# Recognizing a mixed charged and nonpolar surface on ribosomal protein uL23

A surface that mixes charged and nonpolar side chains poses a double problem: a binder must cover the greasy parts without stripping water from charges it cannot compensate. Ribosomal protein uL23 from Syntrophus aciditrophicus presented such a surface to an antibody Fv, whose starting design could not be placed on it with confidence. All structures and outcomes here came from a structural model, so they are plausible predictions that no experiment has checked.

Target sequence: MTELHQIVKRMLVTEKSTLEKDEKNKYYFEVDRRANKIEIRKAVERLLKVTVDDVHVINIKGKKKRTGRIIGKRRDWKKAVVTLAQGNTIDIYHGV

Starting Fv: VH: EVQLVESGGGLVQPDGSLRLSCAVSGYSLRGKVYVNWIRQAPGKGLEWVASVARSASPYYNPSVKGRITISRDDSKNTFYLQMNSLRAEDTAVYYCAREGSRLFVISLDVWGQGTLVTVSS VL: DIQLTQSPSSLSASVGDRVTITCRASQSISGFFGNVLNWYQQKPGKAPKLLIYAASTLQSGVPSRFSGSGSGTDFTLTISSLQPEDFATYYCQQVYSVTATFGQGTKVEIK

This is the structural model for those sequences.
């Protein structure tokens, strides 16, 4: 089973995540719902070429959404909060 | 300039052991970038053997798992590949190759010259 | 697990010809961050040299006559105008999984 690119789905970049990046060296990712902390750590270190101190996972419930008489639910997903070792950073928006 | 130099190849008897070295120069060893071992049997294609970095768990090809272990000497900037219970099918040129530093990309952008391992009686 | 099959296994071509080599994966190897397929050139007695990464991105220092394309399961390396120094064996490599695999190689002979 292919793990690396199935495990890390995208990096989450919001104003909140940017502040925690700058203050606490923490980075946020959407990850495969089946992935455990060990798999997430390996994938992030392998793909982003960084050293990871800690991984924390959060299961995010999809919010209910009303469209007329139809009540739907957004997809549940898993968020990983990844703390990088001192001296490690990720900047995928740095130009060029 | 990044350079990788393999050594330690030679003639060895079946079921014997051999330790290969990959000496790395010209880049930081903070454990961010993997070195890969790739082998090529005479007249055959390329086969991935193992991946190693300073700060992360190594990865091994299942075909060699249990017979190969990796160690390193940080003071010499060198990775070692310990090969045990050698078989005729392990005869190959062994290359070490560095992964590039680009995010989300795993590619082998710098290669050593290779070291020949011959397993025969 | 992921098998790569190259076509053809060998070919002969003249200087100036357009050469196309294909690589087919046993499953899709497109990830969220793009296609994870590399191309290498290996000349006799030498180590392989990276030509193309991420299916289509040319490695620094590689002549522009080399190009890569494709996605999913089907990938192509093209040499737009074959030169005498392009006599070599070409390998594709997937890095979608931690168990990286190479294609069996395509030998290009120049008359």
């Amino acid at each position: 089973m292919t793990e690396l690119h199935q495990i890390v789905k995208r990096m989450l970049v919001t104003e909140k995540s940017t502040l925690e990046k700058d203050e606490k060296n923490k980075y946020y990712f959407e990850v495969d719902r089946r992935a455990n902390k060990i798999e997430i750590r390996k994938a992030v270190e392998r793909l982003l070429k960084v050293t990871v101190d800690d991984v924390h996972v959060i299961n995010i419930k999809g919010k209910k959404k009303r469209t007329g008489r139809i009540i739907g639910k957004r997809r549940d997903w898993k968020k990983a909060v990844v703390t990088l070792a001192q001296g490690n950073t990720i900047d995928i928006y740095h130009g060029v | 300039e990044v350079q990788l130099v393999e050594s330690g190849g030679g003639l060895v008897q079946p079921d014997g052991s051999l330790r290969l070295s990959c000496a790395v120069s010209g880049y930081s060893l903070r454990g961010k970038v993997y070195v890969n071992w790739i082998r090529q049997a005479p007249g055959k294609g390329l086969e991935w053997v193992a991946s190693v970095a300073r700060s992360a768990s190594p990865y091994y090809n299942p075909s060699v798992k249990g017979r190969i272990t990796i160690s390193r000497d940080d003071s010499k900037n060198t990775f070692y590949l310990q090969m045990n219970s050698l078989r005729a099918e392990d005869t190959a040129v062994y290359y070490c190759a560095r992964e590039g530093s680009r995010l989300f990309v795993i590619s082998l952008d710098v290669w050593g010259q290779g070291t020949l391992v011959t397993v025969s009686s | 697990d992921i098998q790569l099959t190259q076509s053809p296994s060998s070919l002969s071509a003249s200087v100036g010809d357009r050469v196309t080599i294909t690589c087919r994966a046993s499953q899709s190897i497109s990830g969220f961050f793009g296609n994870v397929l590399n191309w290498y050139q290996q000349k006799p007695g030498k180590a392989p040299k990276l030509l193309i990464y991420a299916a289509s991105t040319l490695q620094s220092g590689v002549p522009s006559r080399f190009s890569g394309s494709g996605s999913g399961t089907d990938f192509t390396l093209t040499i737009s105008s074959l030169q005498p120094e392009d006599f070599a064996t070409y390998y594709c490599q997937q890095v979608y999984s931690v168990t990286a695999t190479f294609g069996q190689g395509t030998k290009v002979e120049i008359k």

Numbering runs sequentially along each chain rather than following an antibody scheme. Binder residues are labelled heavy-chain or light-chain; all others belong to the target.

## The N-terminal segment and the loops around it

The first step, heavy-chain Arg54→Tyr + light-chain Tyr96→Trp, was predicted to be beneficial and became the working design. A defined pose emerged, with light-chain Trp96 against target Glu3, His5 and Gln6 and its backbone hydrogen-bonded to those of Leu4 and His5. Heavy-chain Tyr54 made no consistent contact, but neither edit could be credited alone.

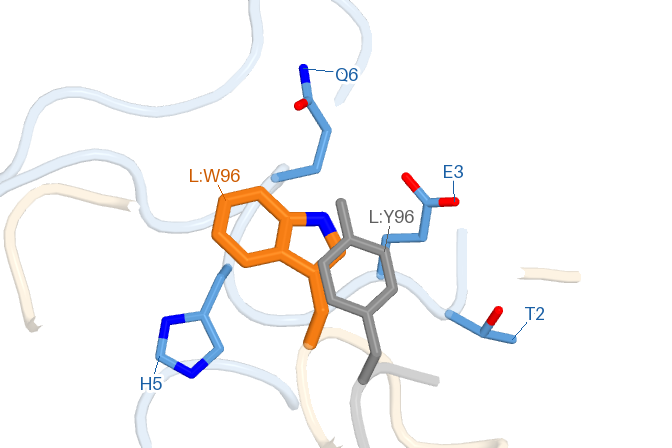
Light-chain Tyr96→Trp near target Glu3, His5 and Gln6, with the old side chain gray, the new one orange and target residues blue. Only one of the repeated predictions is pictured each time, with dashes for its possible hydrogen bonds; the text follows the consensus of the predictions, so the two can differ.

Heavy-chain Ser101→Gly + light-chain Phe33→Leu was predicted to be deleterious, leaving the working design unchanged. The serine had only grazed target Lys49, whereas the phenylalanine had covered His5, Val8 and Arg10. The pose became uncertain, perhaps because leucine offered less flat surface or glycine loosened CDR-H3.

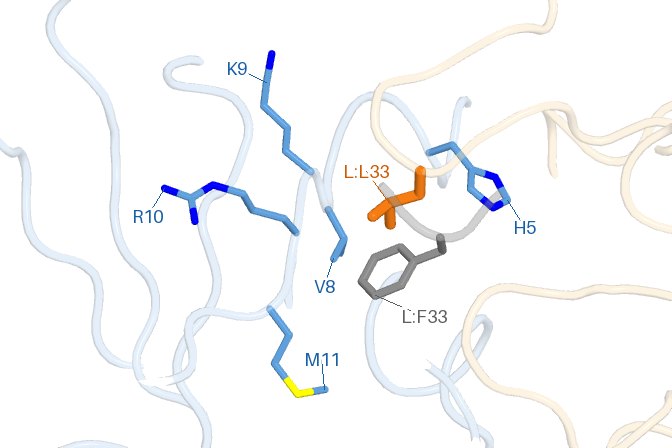
Light-chain Phe33→Leu beside target His5, Val8 and Arg10.

For heavy-chain Ile106→Val + light-chain Trp96→Tyr, the prediction was strongly deleterious, and the pair was dropped. The isoleucine had just reached target Leu4 and Arg46, while the tryptophan had lain along the N-terminal segment. With both side chains smaller, no reliable pose remained, though the responsible edit was unclear.

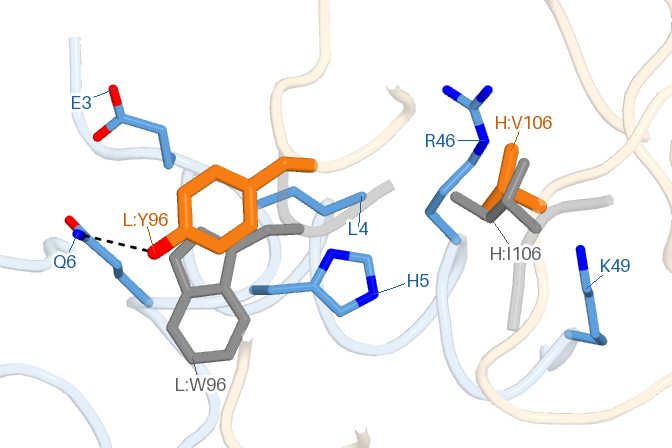
Heavy-chain Ile106→Val + light-chain Trp96→Tyr with target Glu3, Leu4, His5 and Arg46.

## The basic residues Arg46, Lys49 and Arg10

Heavy-chain Lys32→His + Tyr34→Asp was predicted to be beneficial and was carried forward. Heavy-chain Tyr34 had merely rested on target Arg46; the aspartate formed salt bridges with both Arg46 and Lys49. The histidine hydrogen-bonded to the Lys49 backbone, replacing the lysine's contacts with Lys49, Val50 and Thr51. Removing a positive charge and adding a negative one plausibly suited this basic patch.

Nearby, heavy-chain Ser51 gained a hydrogen bond to Arg46, and heavy-chain Tyr54 settled onto Lys49 and Val50. Light-chain Trp96 lost its packing against Glu3 and Gln6.

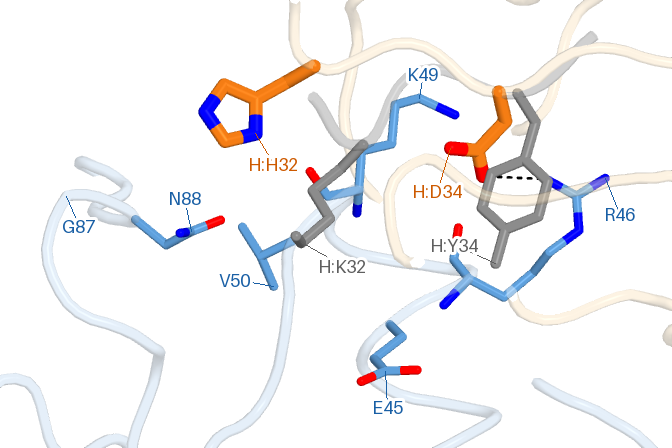
Heavy-chain Lys32→His + Tyr34→Asp near target Arg46, Lys49 and Val50, with the old binder laid onto the new pose.

Light-chain Phe32→Tyr + Phe33→Tyr, predicted to be beneficial, also entered the working design. Both rings stayed on target Arg10, although the first lost Met11. Light-chain Tyr33 exchanged His5 and Val8 for Ile92 and hydrogen-bonded to the Met11 backbone, suggesting that a hydroxyl could satisfy an exposed strand edge. Light-chain Gln27 and Trp96 also gained contacts with Glu3.

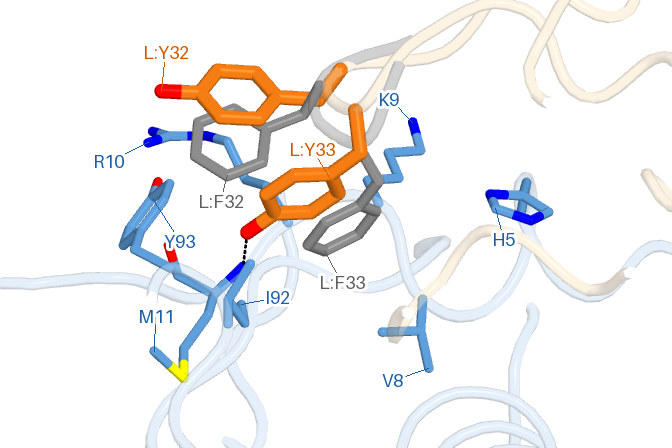
Light-chain Phe32→Tyr + Phe33→Tyr beside target Arg10, Met11 and Ile92.

## The nonpolar patch and its polar rim

With heavy-chain Asp34→Glu + Phe104→Asn, the predicted effect was strongly deleterious, and the design was set aside. The phenylalanine had sat among target His5, Val8, Leu47, Leu48 and Ile92, a largely nonpolar setting ill suited to a small amide. Glutamate kept the charge facing Arg46 and Lys49 but lengthened its reach. Either change could have caused the loss of a dependable pose.

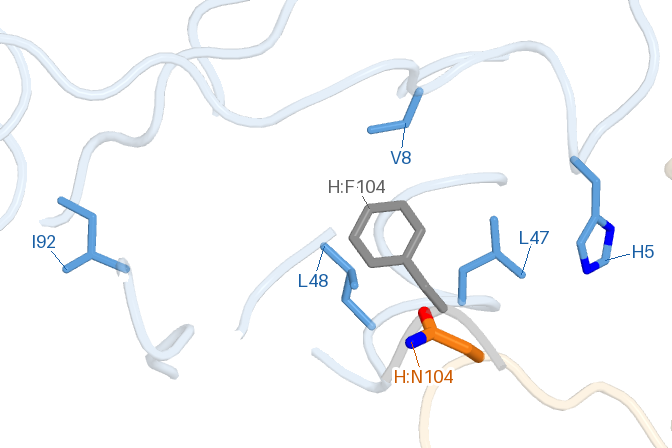
Heavy-chain Phe104→Asn among target His5, Val8, Leu47, Leu48 and Ile92.

Heavy-chain Tyr54→Ala + light-chain Ser97→Ile was predicted to be markedly deleterious and was not kept. Isoleucine still touched target Glu3, but alanine gave up the ring's packing on Lys49 and Val50. The salt bridge from heavy-chain Asp34 to Lys49 and two heavy-chain hydrogen bonds also vanished, despite new light-chain contacts around Lys9. The ring may have helped seat its neighbours.

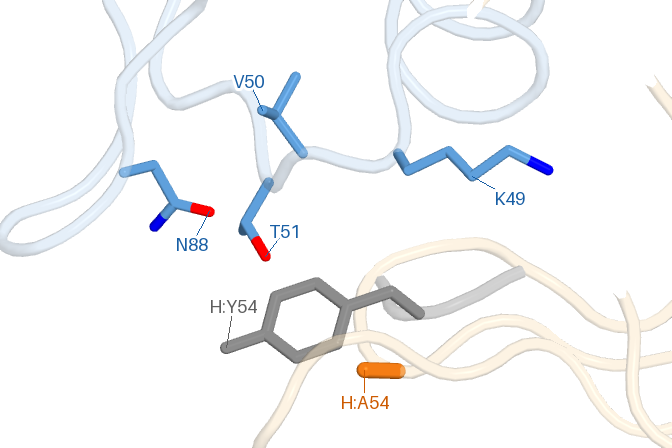
Heavy-chain Tyr54→Ala near target Lys49, Val50 and Thr51.

The pair light-chain Tyr33→Asp + Ser97→Gly was rejected, its predicted effect being severely deleterious. The tyrosine had engaged target Arg10, Met11 and Ile92, and the serine Glu3; afterwards the pose was unresolved. An acid near Arg10 apparently could not make up for the missing ring, the added glycine flexibility, or both.

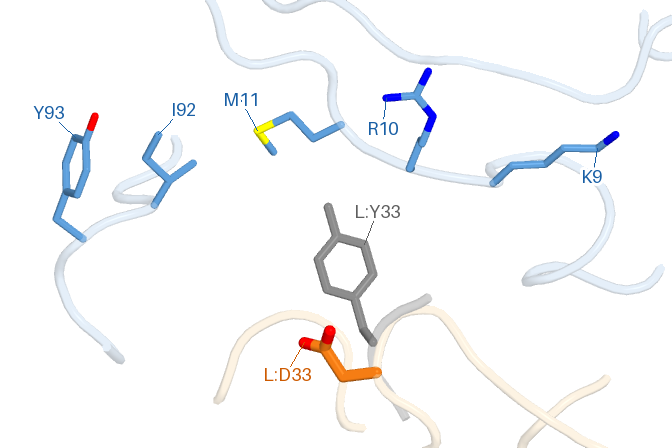
Light-chain Tyr33→Asp beside target Arg10, Met11 and Ile92.

Heavy-chain Ser51→Asp + light-chain Ser97→Arg was predicted to be highly deleterious and was discarded. The serines had contacted target Arg46 and Glu3, respectively, so both replacements looked complementary in charge, yet no trustworthy pose resulted. Crowding was one possibility, particularly as heavy-chain Asp34 and Glu99 already paired with Arg46.

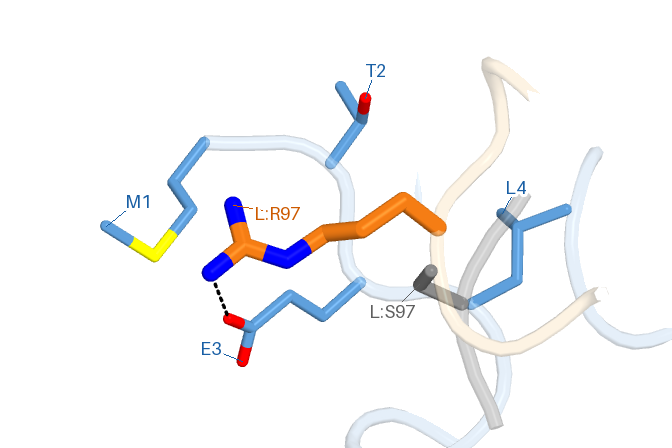
Light-chain Ser97→Arg near target Thr2, Glu3 and Leu4.

Heavy-chain Leu103→Val + Phe104→Tyr was predicted to be deleterious, so the working design stood. Valine retained target Leu48 and added Ile92. Tyrosine preserved the backbone hydrogen bonds to His5 and Leu47 but lost Val8 and Leu48, and hydrogen bonds from heavy-chain Ser51 and light-chain Trp96 lapsed. A hydroxyl in this greasy patch may have displaced the ring.

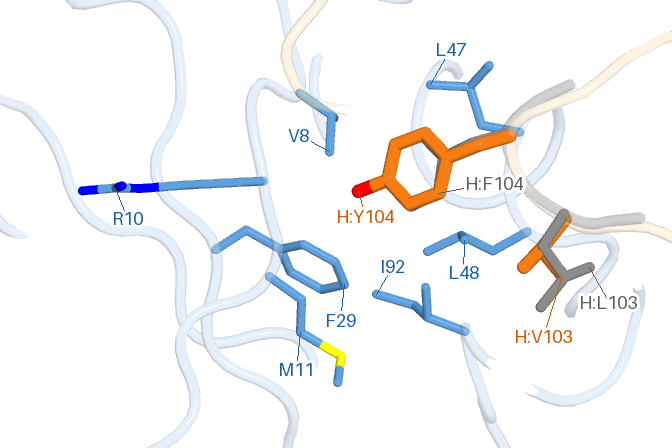
Heavy-chain Leu103→Val + Phe104→Tyr with target Val8, Leu47, Leu48 and Ile92.

## Aromatic side chains across the interface

The model predicted light-chain Tyr32→Phe + Trp96→Tyr to be neutral, and the working design was retained. Phenylalanine still lay on target Arg10. Tyrosine kept the packing on Glu3 and His5 and the backbone bonds to Leu4 and His5, losing only the hydrogen bond to Glu3. Here, neither the hydroxyl at light-chain 32 nor the larger ring at light-chain 96 seemed essential.

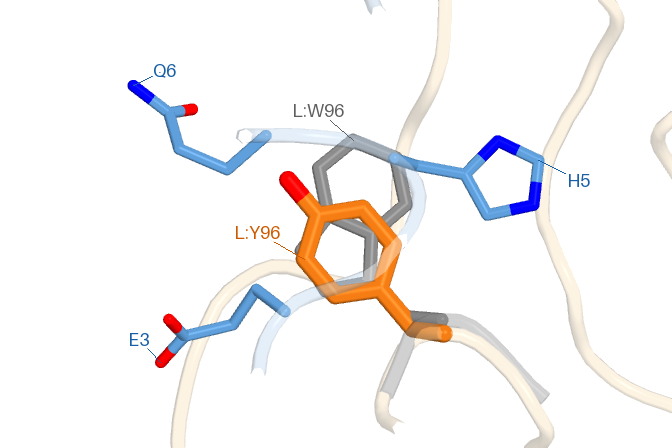
Light-chain Trp96→Tyr beside target Glu3, His5 and Gln6.

Heavy-chain Tyr54→Phe + light-chain Tyr32→Ser was predicted to be strongly deleterious and was abandoned. Phenylalanine did not maintain the contacts with target Lys49 and Val50, while serine traded packing on Arg10 for a hydrogen bond to the Lys9 backbone. The heavy-chain hydroxyl, the light-chain ring or both may have mattered.

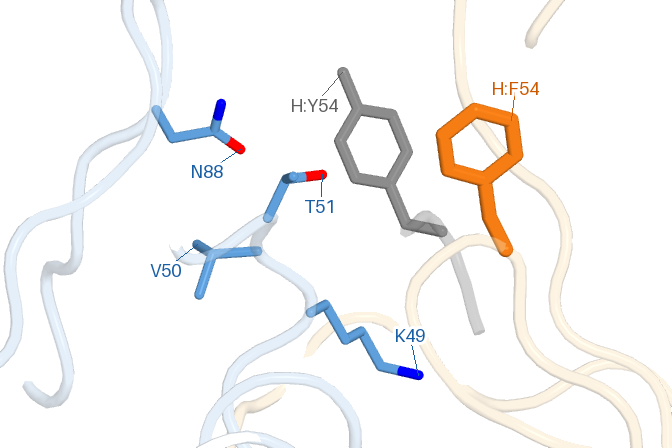
Heavy-chain Tyr54→Phe near target Lys49, Val50 and Thr51.

For heavy-chain Tyr59→Asn + light-chain Tyr32→Ile, the outcome was predicted to be severely deleterious, and neither edit was kept. Heavy-chain Tyr59 had lain against target Lys42 and Arg46 and hydrogen-bonded to the Lys42 backbone; light-chain Tyr32 had covered Arg10. The pose became unreliable, plausibly because neither replacement offered an aromatic face to these long basic side chains.

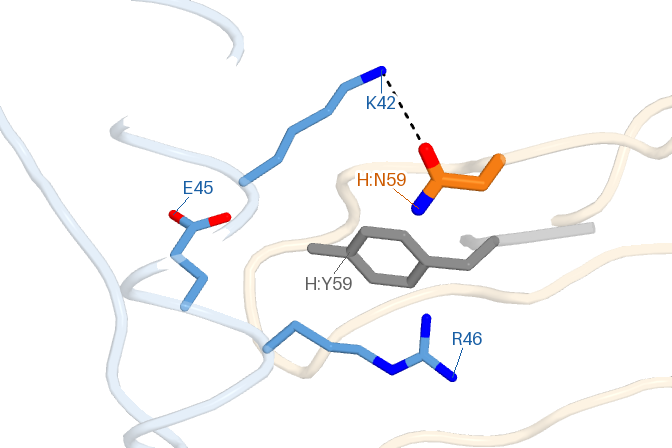
Heavy-chain Tyr59→Asn beside target Lys42, Glu45 and Arg46.

Heavy-chain Asn36→Tyr + Phe104→Leu, predicted to be highly deleterious, was also set aside. The asparagine had made only marginal contact with target Arg46, and a tyrosine there might have crowded the interface. Leucine stayed nonpolar but may have filled the patch around Val8, Leu47 and Leu48 less well. Without a credible pose, these explanations could not be separated.

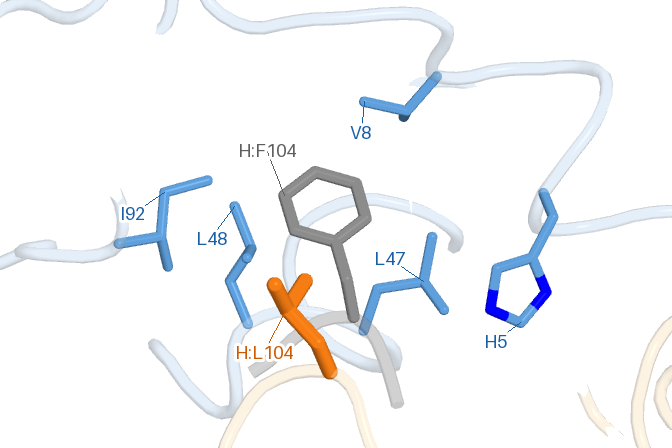
Heavy-chain Phe104→Leu among target His5, Val8, Leu47, Leu48 and Ile92.

## Charge around Arg46 and Lys49

Heavy-chain Asp34→Leu + Tyr59→Arg was predicted to be markedly deleterious and was not adopted. It removed the carboxylate bridging target Arg46 and Lys49 and put a positive charge where a ring had met Lys42 and Arg46. Lost attraction and added repulsion could both explain why the model no longer placed the Fv confidently.

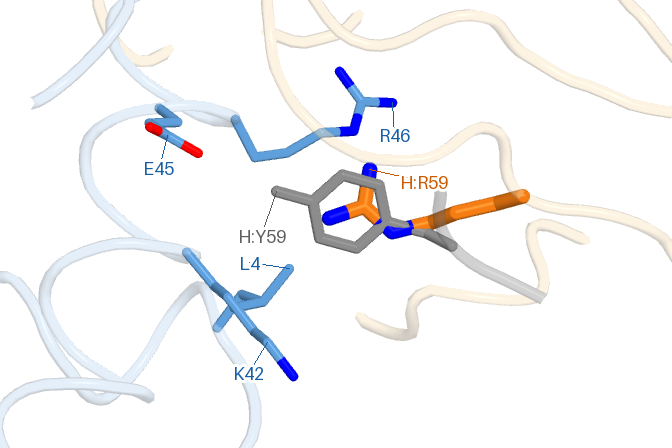
Heavy-chain Tyr59→Arg near target Lys42, Glu45 and Arg46.

The prediction for heavy-chain Asp34→Gly + Ile106→Asp was strongly deleterious, and the working design remained. Glycine made no lasting contact, while the new aspartate took over the salt bridges to target Arg46 and Lys49, where isoleucine had packed on Arg46. Heavy-chain Ser51 lost its bond to Arg46, and heavy-chain Ser55 its packing on Glu45 and Thr51. The same charge pairing, supplied from another loop, appeared insufficient.

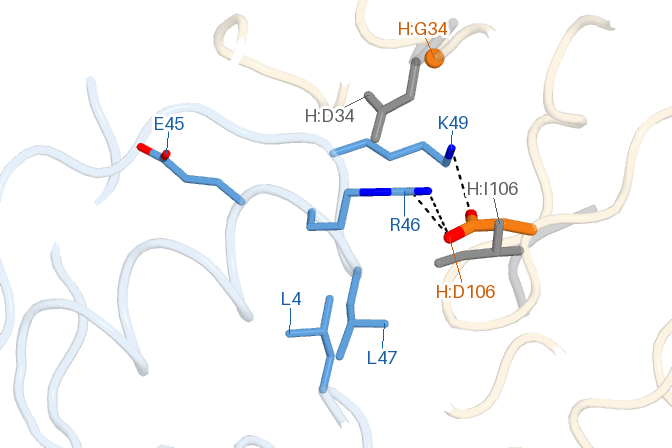
Heavy-chain Asp34→Gly + Ile106→Asp with target Glu45, Arg46 and Lys49.

Heavy-chain Asp34→Leu + light-chain Gln27→Trp was predicted to be severely deleterious and was rejected. Leucine touched target Arg46 but could form no salt bridge, and tryptophan lost the glutamine's hydrogen bond to Glu3. New backbone hydrogen bonds from CDR-H3 to Lys49 apparently did not compensate.

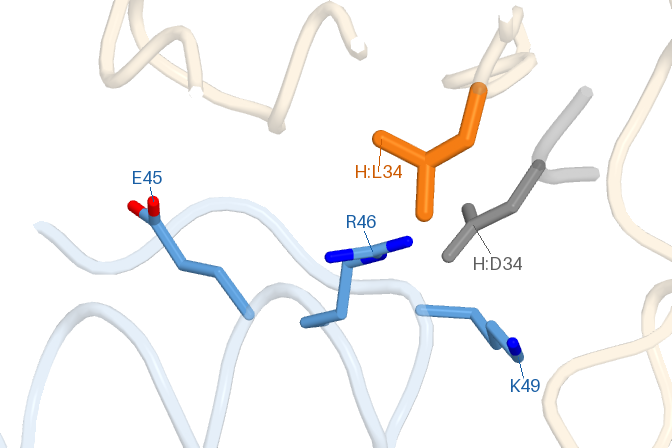
Heavy-chain Asp34→Leu beside target Glu45, Arg46 and Lys49.

## What the site asks of a binder

The best design was the one from the fifth step, carrying heavy-chain Lys32→His + Tyr34→Asp + Arg54→Tyr and light-chain Phe32→Tyr + Phe33→Tyr + Tyr96→Trp. It was predicted to be far better than the start, although its modelled interface was only moderately confident.

Final Fv: VH: EVQLVESGGGLVQPDGSLRLSCAVSGYSLRGHVDVNWIRQAPGKGLEWVASVAYSASPYYNPSVKGRITISRDDSKNTFYLQMNSLRAEDTAVYYCAREGSRLFVISLDVWGQGTLVTVSS VL: DIQLTQSPSSLSASVGDRVTITCRASQSISGYYGNVLNWYQQKPGKAPKLLIYAASTLQSGVPSRFSGSGSGTDFTLTISSLQPEDFATYYCQQVWSVTATFGQGTKVEIK

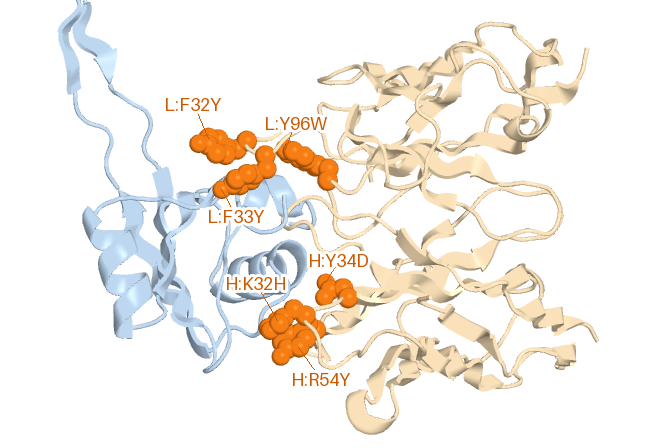
The whole final complex, with the target pale blue, the binder pale orange and side chains differing from the start as orange spheres.

Because edits came in pairs, single-position preferences remained inferences. At target Arg46 and Lys49, the predictions favored carboxylates from heavy-chain Asp34 and Glu99, surrounded by heavy-chain His32, Ser51, Tyr54 and Tyr59. For the nonpolar patch of Val8, Leu47, Leu48 and Ile92, they favored phenylalanine at heavy-chain 104, its backbone bonded to His5 and Leu47.

Along target Arg10 and Met11, the predictions favored an aromatic ring at light-chain 32 and a tyrosine able to reach the backbone at light-chain 33. Against the N-terminal segment, light-chain 96 supplied backbone hydrogen bonds and a ring, with either tryptophan or tyrosine serving once the other contacts were in place.

The predictions argued against replacing these rings with small or aliphatic side chains, putting polar groups into the nonpolar patch, and removing or relocating the acid at heavy-chain 34. Opposite charge alone was a poor guide: the favored designs matched charge while preserving the packing around it.